# Nanobody variants against a Bacillota Holliday junction resolvase

The target is a Holliday junction resolvase from Bacillota.

Target sequence: MVEFTIHGELPNLNEIIAVSKKHWSSYSRMKKTYTHLVKLHARNLPKIEQADFEITWYCKDRRQDKDNVIAGQKFIFDGLVDAGVLINDGWSQIGDIKHTFEVDKKNPRVEVRIEEVS

Starting nanobody, numbered sequentially along its chain: QVQLVESGGGSVQAGGSLRLSCAASGYTFAINLLGWFRQAPGKEREGVAALNTFLDKTYYADSVKGRFTVSLDNAKNTVYLQMNSLKPEDTALYYCAAKIGGATDPLDPDDYDYWGQGTQVTVSA

Modelled complex:
Amino acid sequence: MVEFTIHGELPNLNEIIAVSKKHWSSYSRMKKTYTHLVKLHARNLPKIEQADFEITWYCKDRRQDKDNVIAGQKFIFDGLVDAGVLINDGWSQIGDIKHTFEVDKKNPRVEVRIEEVS
Amino acid sequence: QVQLVESGGGSVQAGGSLRLSCAASGYTFAINLLGWFRQAPGKEREGVAALNTFLDKTYYADSVKGRFTVSLDNAKNTVYLQMNSLKPEDTALYYCAAKIGGATDPLDPDDYDYWGQGTQVTVSA
């Protein structure tokens, strides 16, 4: 079992859509930025062939709908691939994905638990 | 993760100008909102101006529109607040703030995660 924490929040679906509608290069910059942020938080993780994922979203409050929040998982998997933890984000590498939600106004974060499938 | 240091506060007469600076360090590449807030004695902290770095969009409180301008120097990781036509009611402690991801309301202080210590602005009649 491997885990890491991303401090702060990731872009939500509404942010992704707004940036994409402005210009594709703005979305490309957002994608590169948050992929890199995740990579930095995952930098000490071992290489994993296949795993199940449990993602716990510690939101500042309840203003965002859960489906809006979980769009941020895109950057989690992109970042794990870019960090070399996963070879890619396909069906062979990614098993089940479980999303859990909490509120923590003082310390918003995303906790990622990785259960390697043997 | 992000540290913010404000400067440029001071005393001016009504009608004068000041430029506030906020130097950011740490994980600055991931900041999506940079904001200026103010708090006068006995009042709640209020949003003044903000900038969304991915949309390149600025936001202003109605009370400062046309008088204040927020801008960002990416090379120096420094956000500025140019304050023109200052009024005594602009007197307050001014704070710089930053957000990484998850933005919902650019002028709501509850959206922001990282805060500076503040710089005093005093406008005399």
């Amino acid at each position: 079992m491997v885990e890491f924490t991303i401090h702060g929040e990731l872009p939500n679906l509404n942010e992704i859509i707004a940036v994409s509608k402005k210009h594709w290069s703005s979305y490309s910059r957002m994608k590169k930025t948050y992929t890199h942020l995740v990579k930095l938080h995952a930098r000490n993780l071992p290489k994993i062939e296949q795993a199940d994922f449990e993602i716990t979203w510690y939101c500042k409050d309840r203003r965002q709908d859960k489906d809006n929040v979980i769009a941020g998982q895109k950057f989690i998997f992109d970042g794990l691939v870019d960090a070399g933890v996963l070879i890619n984000d396909g069906w062979s590498q990614i098993g089940d994905i479980k999303h859990t939600f909490e509120v923590d106004k003082k310390n918003p974060r995303v906790e990622v638990r990785i259960e390697e499938v043997s | 993760q992000v540290q913010l240091v404000e400067s440029g506060g001071g005393s001016v007469q009504a009608g004068g100008s000041l430029r506030l600076s906020c130097a950011a360090s740490g994980y600055t590449f991931a900041i999506n909102l940079l904001g200026w807030f103010r708090q006068a004695p006995g009042k709640e902290r209020e949003g003044v101006a903000a900038l969304n770095t991915f949309l390149d969009k600025t936001y202003y409180a109605d009370s400062v529109k046309g008088r204040f301008t927020v801008s960002l120097d990416n090379a120096k990781n420094t956000v500025y607040l140019q304050m023109n036509s200052l009024k005594p009611e602009d007197t307050a402690l001014y704070y710089c703030a930053a957000k990484i991801g998850g933005a919902t309301d650019p002028l709501d202080p509850d959206d922001y995660d990282y805060w500076g210590q503040g710089t005093q602005v005093t406008v005399s009649a």

Every structure and binding effect described here is computed, and none has been measured.

## K99R

Can arginine stand in for the binder's CDR3 Lys99, which forms a salt bridge with target Glu9 and lies near the like-charged Lys60?

Predicted binding is far weaker, and the starting design remains the template. The variant has no reliable modelled pose. Since the charge is unchanged, arginine's larger, flatter tip may fit poorly between these target loops.

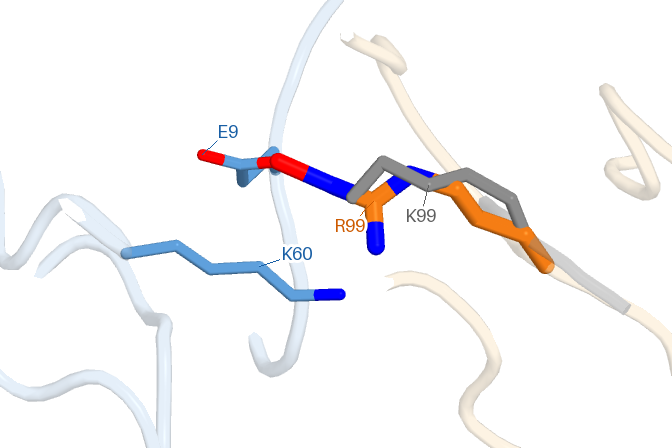
K99R beside target Glu9 and Lys60, with the old side chain in gray, the new one in orange and target residues in blue. The close-ups each come from a single predicted structure, whose polar contacts are dashed; the text follows the consensus of the predictions, so the two can differ.

## F54A

What happens when CDR2 Phe54, which rests against Arg29, Met30, Thr33 and Tyr34 on a target helix, shrinks to alanine?

The variant underperforms badly in silico and is dropped. It cannot be placed on the target with confidence. A methyl group covers little of the surface that the ring did, which suggests that this packing anchors the complex.

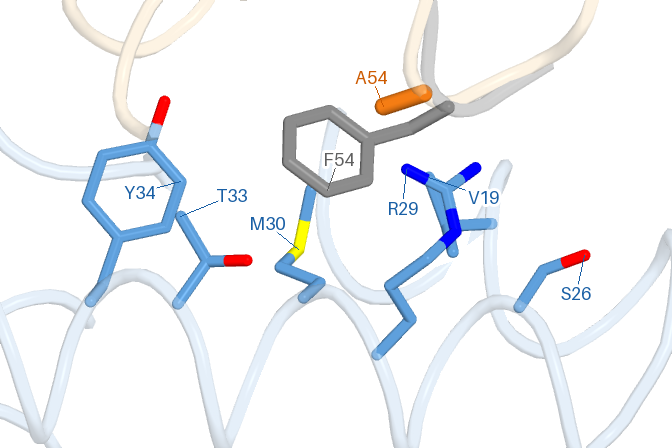
F54A overlaid on the template's pose, near target Arg29, Met30, Thr33 and Tyr34.

## A30M/F54E/D111Y

The backbone of CDR1 Ala30 hydrogen-bonds to target Tyr34, and Phe54 lies on the same helix. In CDR3, Asp111 pairs with target Arg63 while its backbone bonds to Lys60. How do methionine, glutamate and tyrosine fare in their respective places?

Predicted affinity is much lower, so the template stands. No dependable pose emerges. A charge on Phe54's largely nonpolar patch is a plausible cause, although the mutations cannot be judged separately.

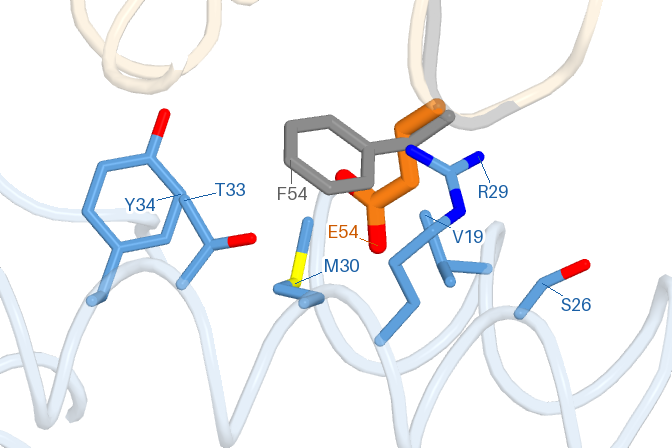
F54E superimposed on the template's pose, with target Arg29, Met30, Thr33 and Tyr34.

## L55I/D56T/G101L

CDR2 Leu55 touches target Ala18, Val19 and Lys22, Asp56 also meets Lys22, and the backbone of CDR3 Gly101 bonds to Tyr34. What follows from changing them to isoleucine, threonine and leucine?

The modelled interface deteriorates sharply, and none of these mutations is kept. The binding mode becomes uncertain. Leucine may crowd a spot where glycine lets the backbone approach closely, but the CDR2 changes could also contribute.

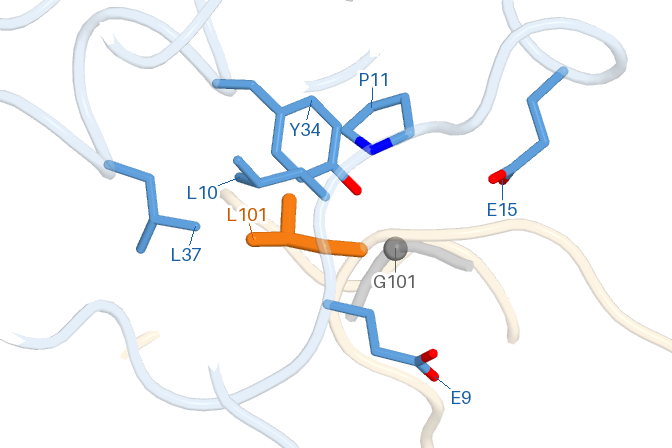
G101L laid onto the template's pose, among target Glu9, Leu10, Pro11, Glu15, Tyr34 and Leu37.

## D56F

How does phenylalanine compare with the binder's Asp56, which leans on target Lys22?

The variant is predicted to bind much more weakly and is set aside. Phe56 finds no lasting partner, and in CDR1, Phe29 loses touch with target Leu37 and Leu40. An acid probably suits the exposed lysine better than a ring does, and the distant losses suggest that the binder shifts.

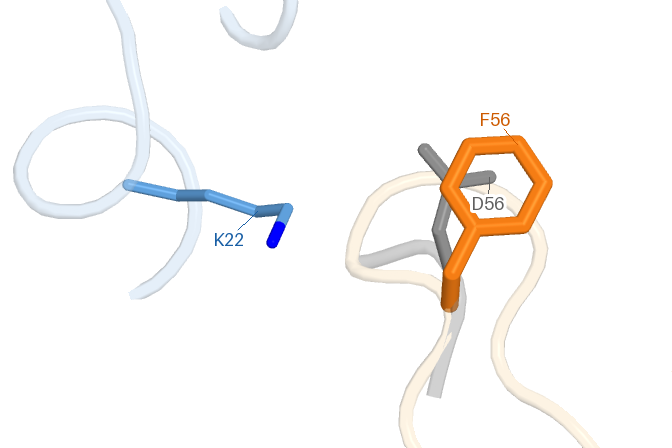
D56F next to target Lys22.

## D113V

At the far end of CDR3, Asp113 forms a salt bridge with target Lys60. What does a nonpolar valine do there?

This variant outperforms the template in silico and replaces it. Val113 packs against target Pro108, and binder Ile100 gains a backbone-to-backbone hydrogen bond with Glu9. Binder Tyr112 loses its backbone bond to Lys60, but Lys99 is no longer close to that like charge. Nonpolar packing and a better-seated loop seem to be worth more than the salt bridge.

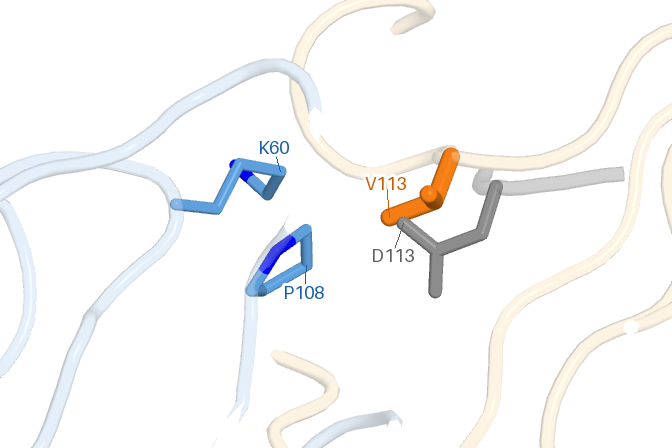
D113V with target Lys60 and Pro108.

## A30K/I100H/D110Q

Binder Ala30 touches target Leu37 as well as Tyr34, and Ile100 pairs its backbone with Glu9. CDR3 Asp110 has a backbone bond to target Lys60 and a salt bridge with Lys105. Are lysine, histidine and glutamine tolerated at these positions?

Predicted binding is far weaker, leaving the D113V template in place. The variant settles into no trustworthy pose. A charge beside Leu37, a disturbed CDR3 backbone or the removal of an acid could each be responsible.

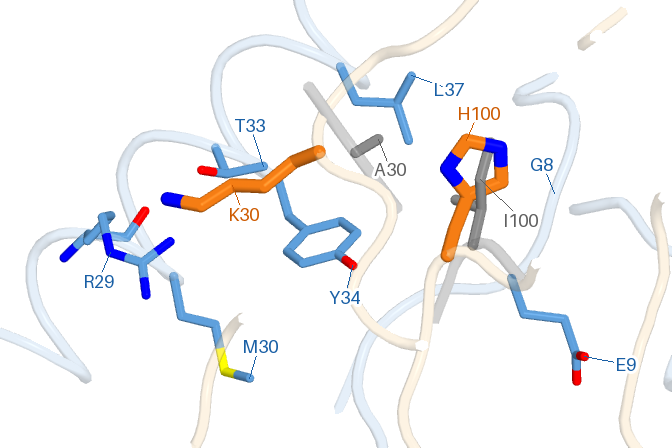
A30K and I100H mapped onto the template's pose, near target Gly8, Glu9, Thr33, Tyr34 and Leu37.

## A30Y

What if the binder's small Ala30, in contact with target Tyr34 and Leu37, grows into tyrosine?

Predicted affinity is lower, and the template keeps alanine. Tyr30 retains both contacts, reaches Thr33 and hydrogen-bonds to His36. Further bonds form from binder Tyr27 to target His41, Gly102 to Gln64 and Ala103 to Asn12. However, binder Phe29 comes away from His36, Leu37 and Leu40. The rings appear to compete for one helix face, and in this template the exchange does not pay.

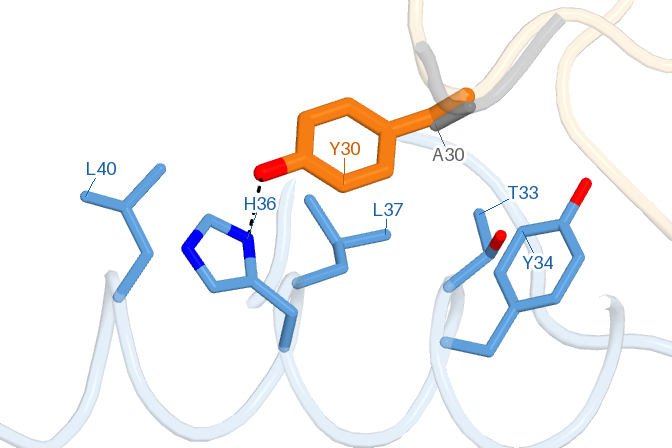
A30Y against target Thr33, Tyr34, His36, Leu37 and Leu40.

## Y27H/A30S/T104Q

In CDR1, Tyr27 lies on target Leu37 and His41, and Ala30 meets Tyr34 and Leu37. CDR3 Thr104 rests on Gln64. How does the binder respond to histidine, serine and glutamine at these sites?

It underperforms by a wide margin in silico, and the mutations are discarded. Its position on the target is unresolved. More polar neighbors may suit Leu37 poorly, though the longer Gln104 could matter too.

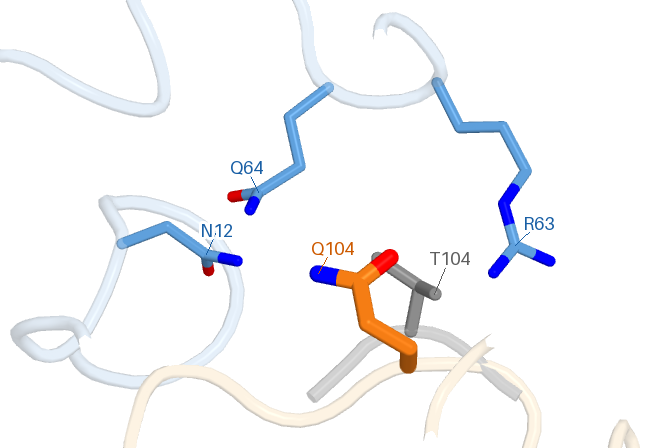
T104Q placed on the template's pose, beside target Asn12, Arg63 and Gln64.

## T104H

What is the effect of histidine alone in place of binder Thr104, which sits against target Gln64?

The modelled interface deteriorates, so threonine stays. His104 packs against Arg63 and hydrogen-bonds to Gln64, contacts that do not explain the decline. The compact, branched threonine may simply support the loop's shape better.

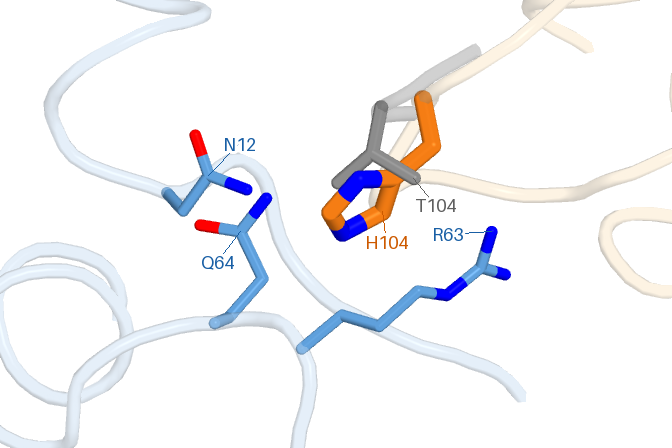
T104H near target Asn12, Arg63 and Gln64.

## N52H

CDR2 Asn52 has no consistent contact with the target. Does histidine change anything?

The variant is predicted to bind more tightly and becomes the template, carrying D113V with it. His52 hydrogen-bonds to target Glu15, while binder Phe54 picks up Val19 and Asp56 rests on Lys22. Binder Asp105 forms a salt bridge with Arg63 as Asp111 loses its own, and Asp110 lets go of target Lys105. Histidine's longer reach probably brings a donor to the glutamate and helps seat CDR2.

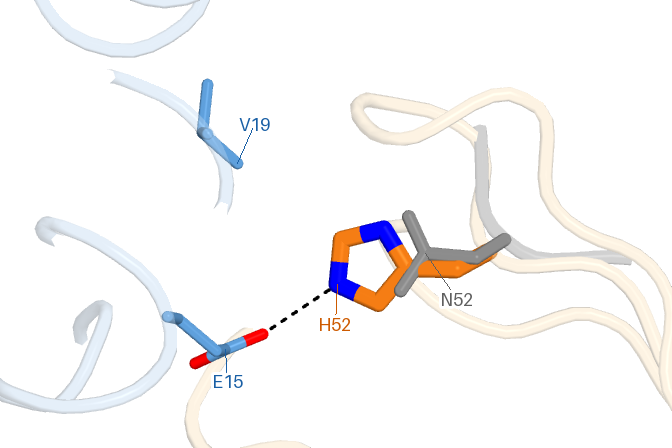
N52H with target Glu15 and Val19.

## V113D

Binder Val113 now packs against target Lys60 and Pro108. What happens if it reverts to aspartate?

Predicted affinity is much lower, and valine is retained. The salt bridge with Lys60 returns, along with the links from binder Asp110 to target Lys105 and from Tyr112 to Lys60. These apparently cannot make up for the packing on Pro108, in agreement with the earlier swap in the opposite direction.

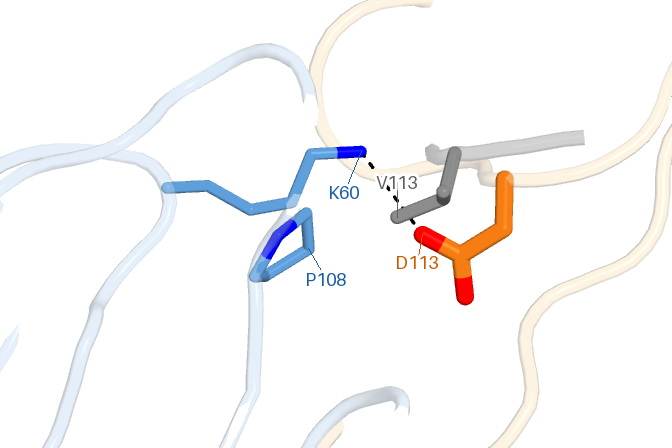
V113D beside target Lys60 and Pro108.

## N32E

CDR1 Asn32 hydrogen-bonds to target Glu15. How does a glutamate behave in its place?

The variant is predicted to bind far more weakly and is not adopted. No convincing pose is found. The likely reason is repulsion, since the mutation puts an acid next to Glu15, which otherwise accepts hydrogen bonds from the binder.

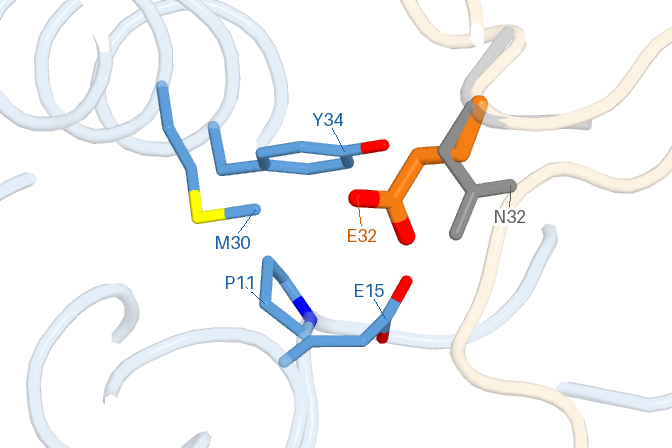
N32E overlaid on the template's pose, near target Pro11, Glu15, Met30 and Tyr34.

## D111E

In this template, binder Asp111 only grazes target Lys60 and Arg63. Does a longer acid make a difference?

Predicted binding is essentially unchanged, and the template keeps aspartate. Glu111 reaches Arg63, packing against it and forming a salt bridge. That may add little because binder Asp105 already pairs with the same arginine.

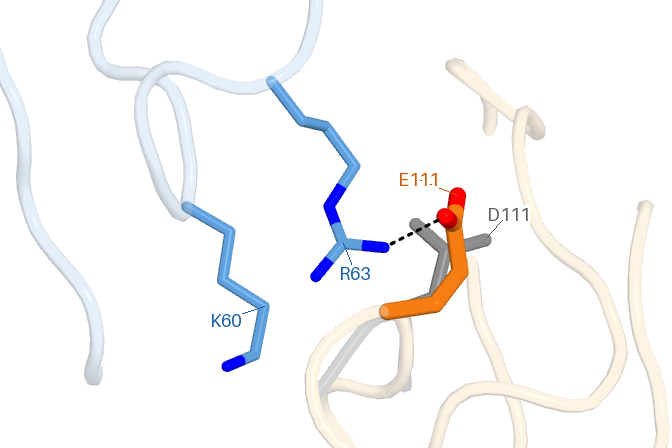
D111E with target Lys60 and Arg63.

## T28V/A30Y/N32S

Within CDR1, Thr28 has no stable target contact, Ala30 meets target Tyr34 and Leu37, and Asn32 bonds to Glu15. What comes of introducing valine, tyrosine and serine together?

The modelled interface improves, and all three mutations enter the template. Val28 remains without a steady partner, and Ser32 only brushes Glu15 and Tyr34. Tyr30 packs along Thr33, His36 and Leu37, hydrogen-bonds to His36 and keeps the backbone bond to Tyr34. Binder Phe29 again loses His36, Leu37 and Leu40.

A30Y alone underperformed in silico on an earlier template, so context seems to matter. The smaller Ser32 or Val28 may help the loop accommodate the ring, or His52 may now cover Glu15, but no variant separates these possibilities.

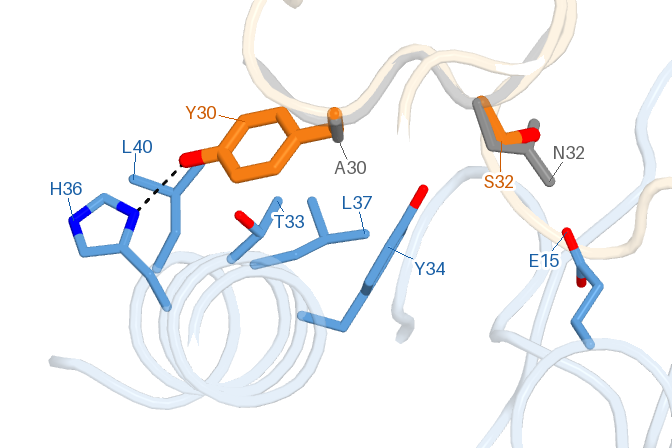
A30Y and N32S facing target Glu15, Thr33, Tyr34, His36, Leu37 and Leu40.

## T53Q/D110Y/V113W

The backbones of binder Thr53, in CDR2, and Asp110 bond to target Arg29 and Lys60 respectively, while Val113 packs on Lys60 and Pro108. How do the larger glutamine, tyrosine and tryptophan compare?

The variant underperforms heavily in silico, and the template is unchanged. Gln53 hardly reaches Arg29, Tyr110 keeps the backbone bond, and Trp113 lies on Gly8 and Pro108. Binder Tyr27 loses target His41, and Asp105 loses Arg63. The added bulk may push the binder out of position, though no single mutation can be blamed.

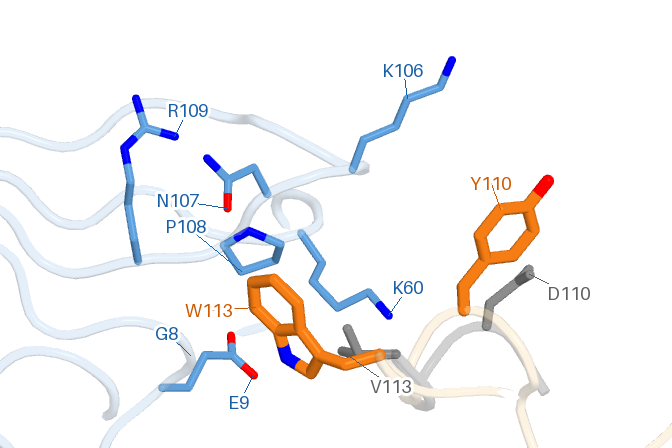
V113W and D110Y near target Gly8, Glu9, Lys60 and Pro108.

## T28V/A30Y/N32S/N52H/D113V

The best design overall carries these five mutations. It has a confidently modelled interface and is predicted to bind far more tightly than the starting nanobody.

Final sequence: QVQLVESGGGSVQAGGSLRLSCAASGYVFYISLLGWFRQAPGKEREGVAALHTFLDKTYYADSVKGRFTVSLDNAKNTVYLQMNSLKPEDTALYYCAAKIGGATDPLDPDDYVYWGQGTQVTVSA

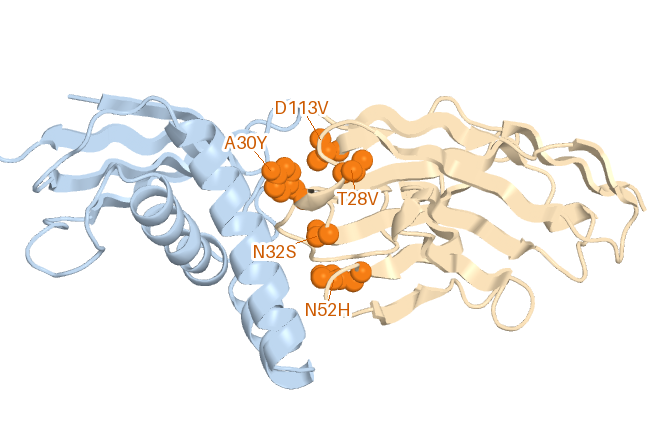
The whole final complex, with the target in pale blue, the binder in pale orange and side chains that differ from the start as orange spheres.

## What does this target want from a binder?

Along the target helix from Arg29 to His41, the predictions favor aromatic packing. Binder Phe54 appears essential, Tyr27 covers Leu37 and His41, and Tyr30 is favored only in the company of Val28, Ser32 and His52.

Around target Glu15, they favor neutral hydrogen-bond donors, namely binder His52 and the backbone of Gly102 and Ala103. Nearby, binder Leu55 covers Ala18 and Val19, and Asp56 complements Lys22.

On the target's loops, they favor Lys99 opposite Glu9, close backbone pairing from Ile100 and Gly102 to Glu9 and Leu10, and a compact Thr104 against Gln64. Binder Asp105 and Asp108 serve Arg63, while position 111 accepts either acid. Beside target Pro108, a modest nonpolar side chain such as Val113 is preferred.

The predictions argue against shrinking Phe54, an acid at 32 or 113, arginine at 99, phenylalanine at 56 and histidine at 104. Bulk at Gly101 is also suspect, though it is tested only in combination. An extra salt bridge or hydrogen bond does not by itself raise predicted affinity on this target.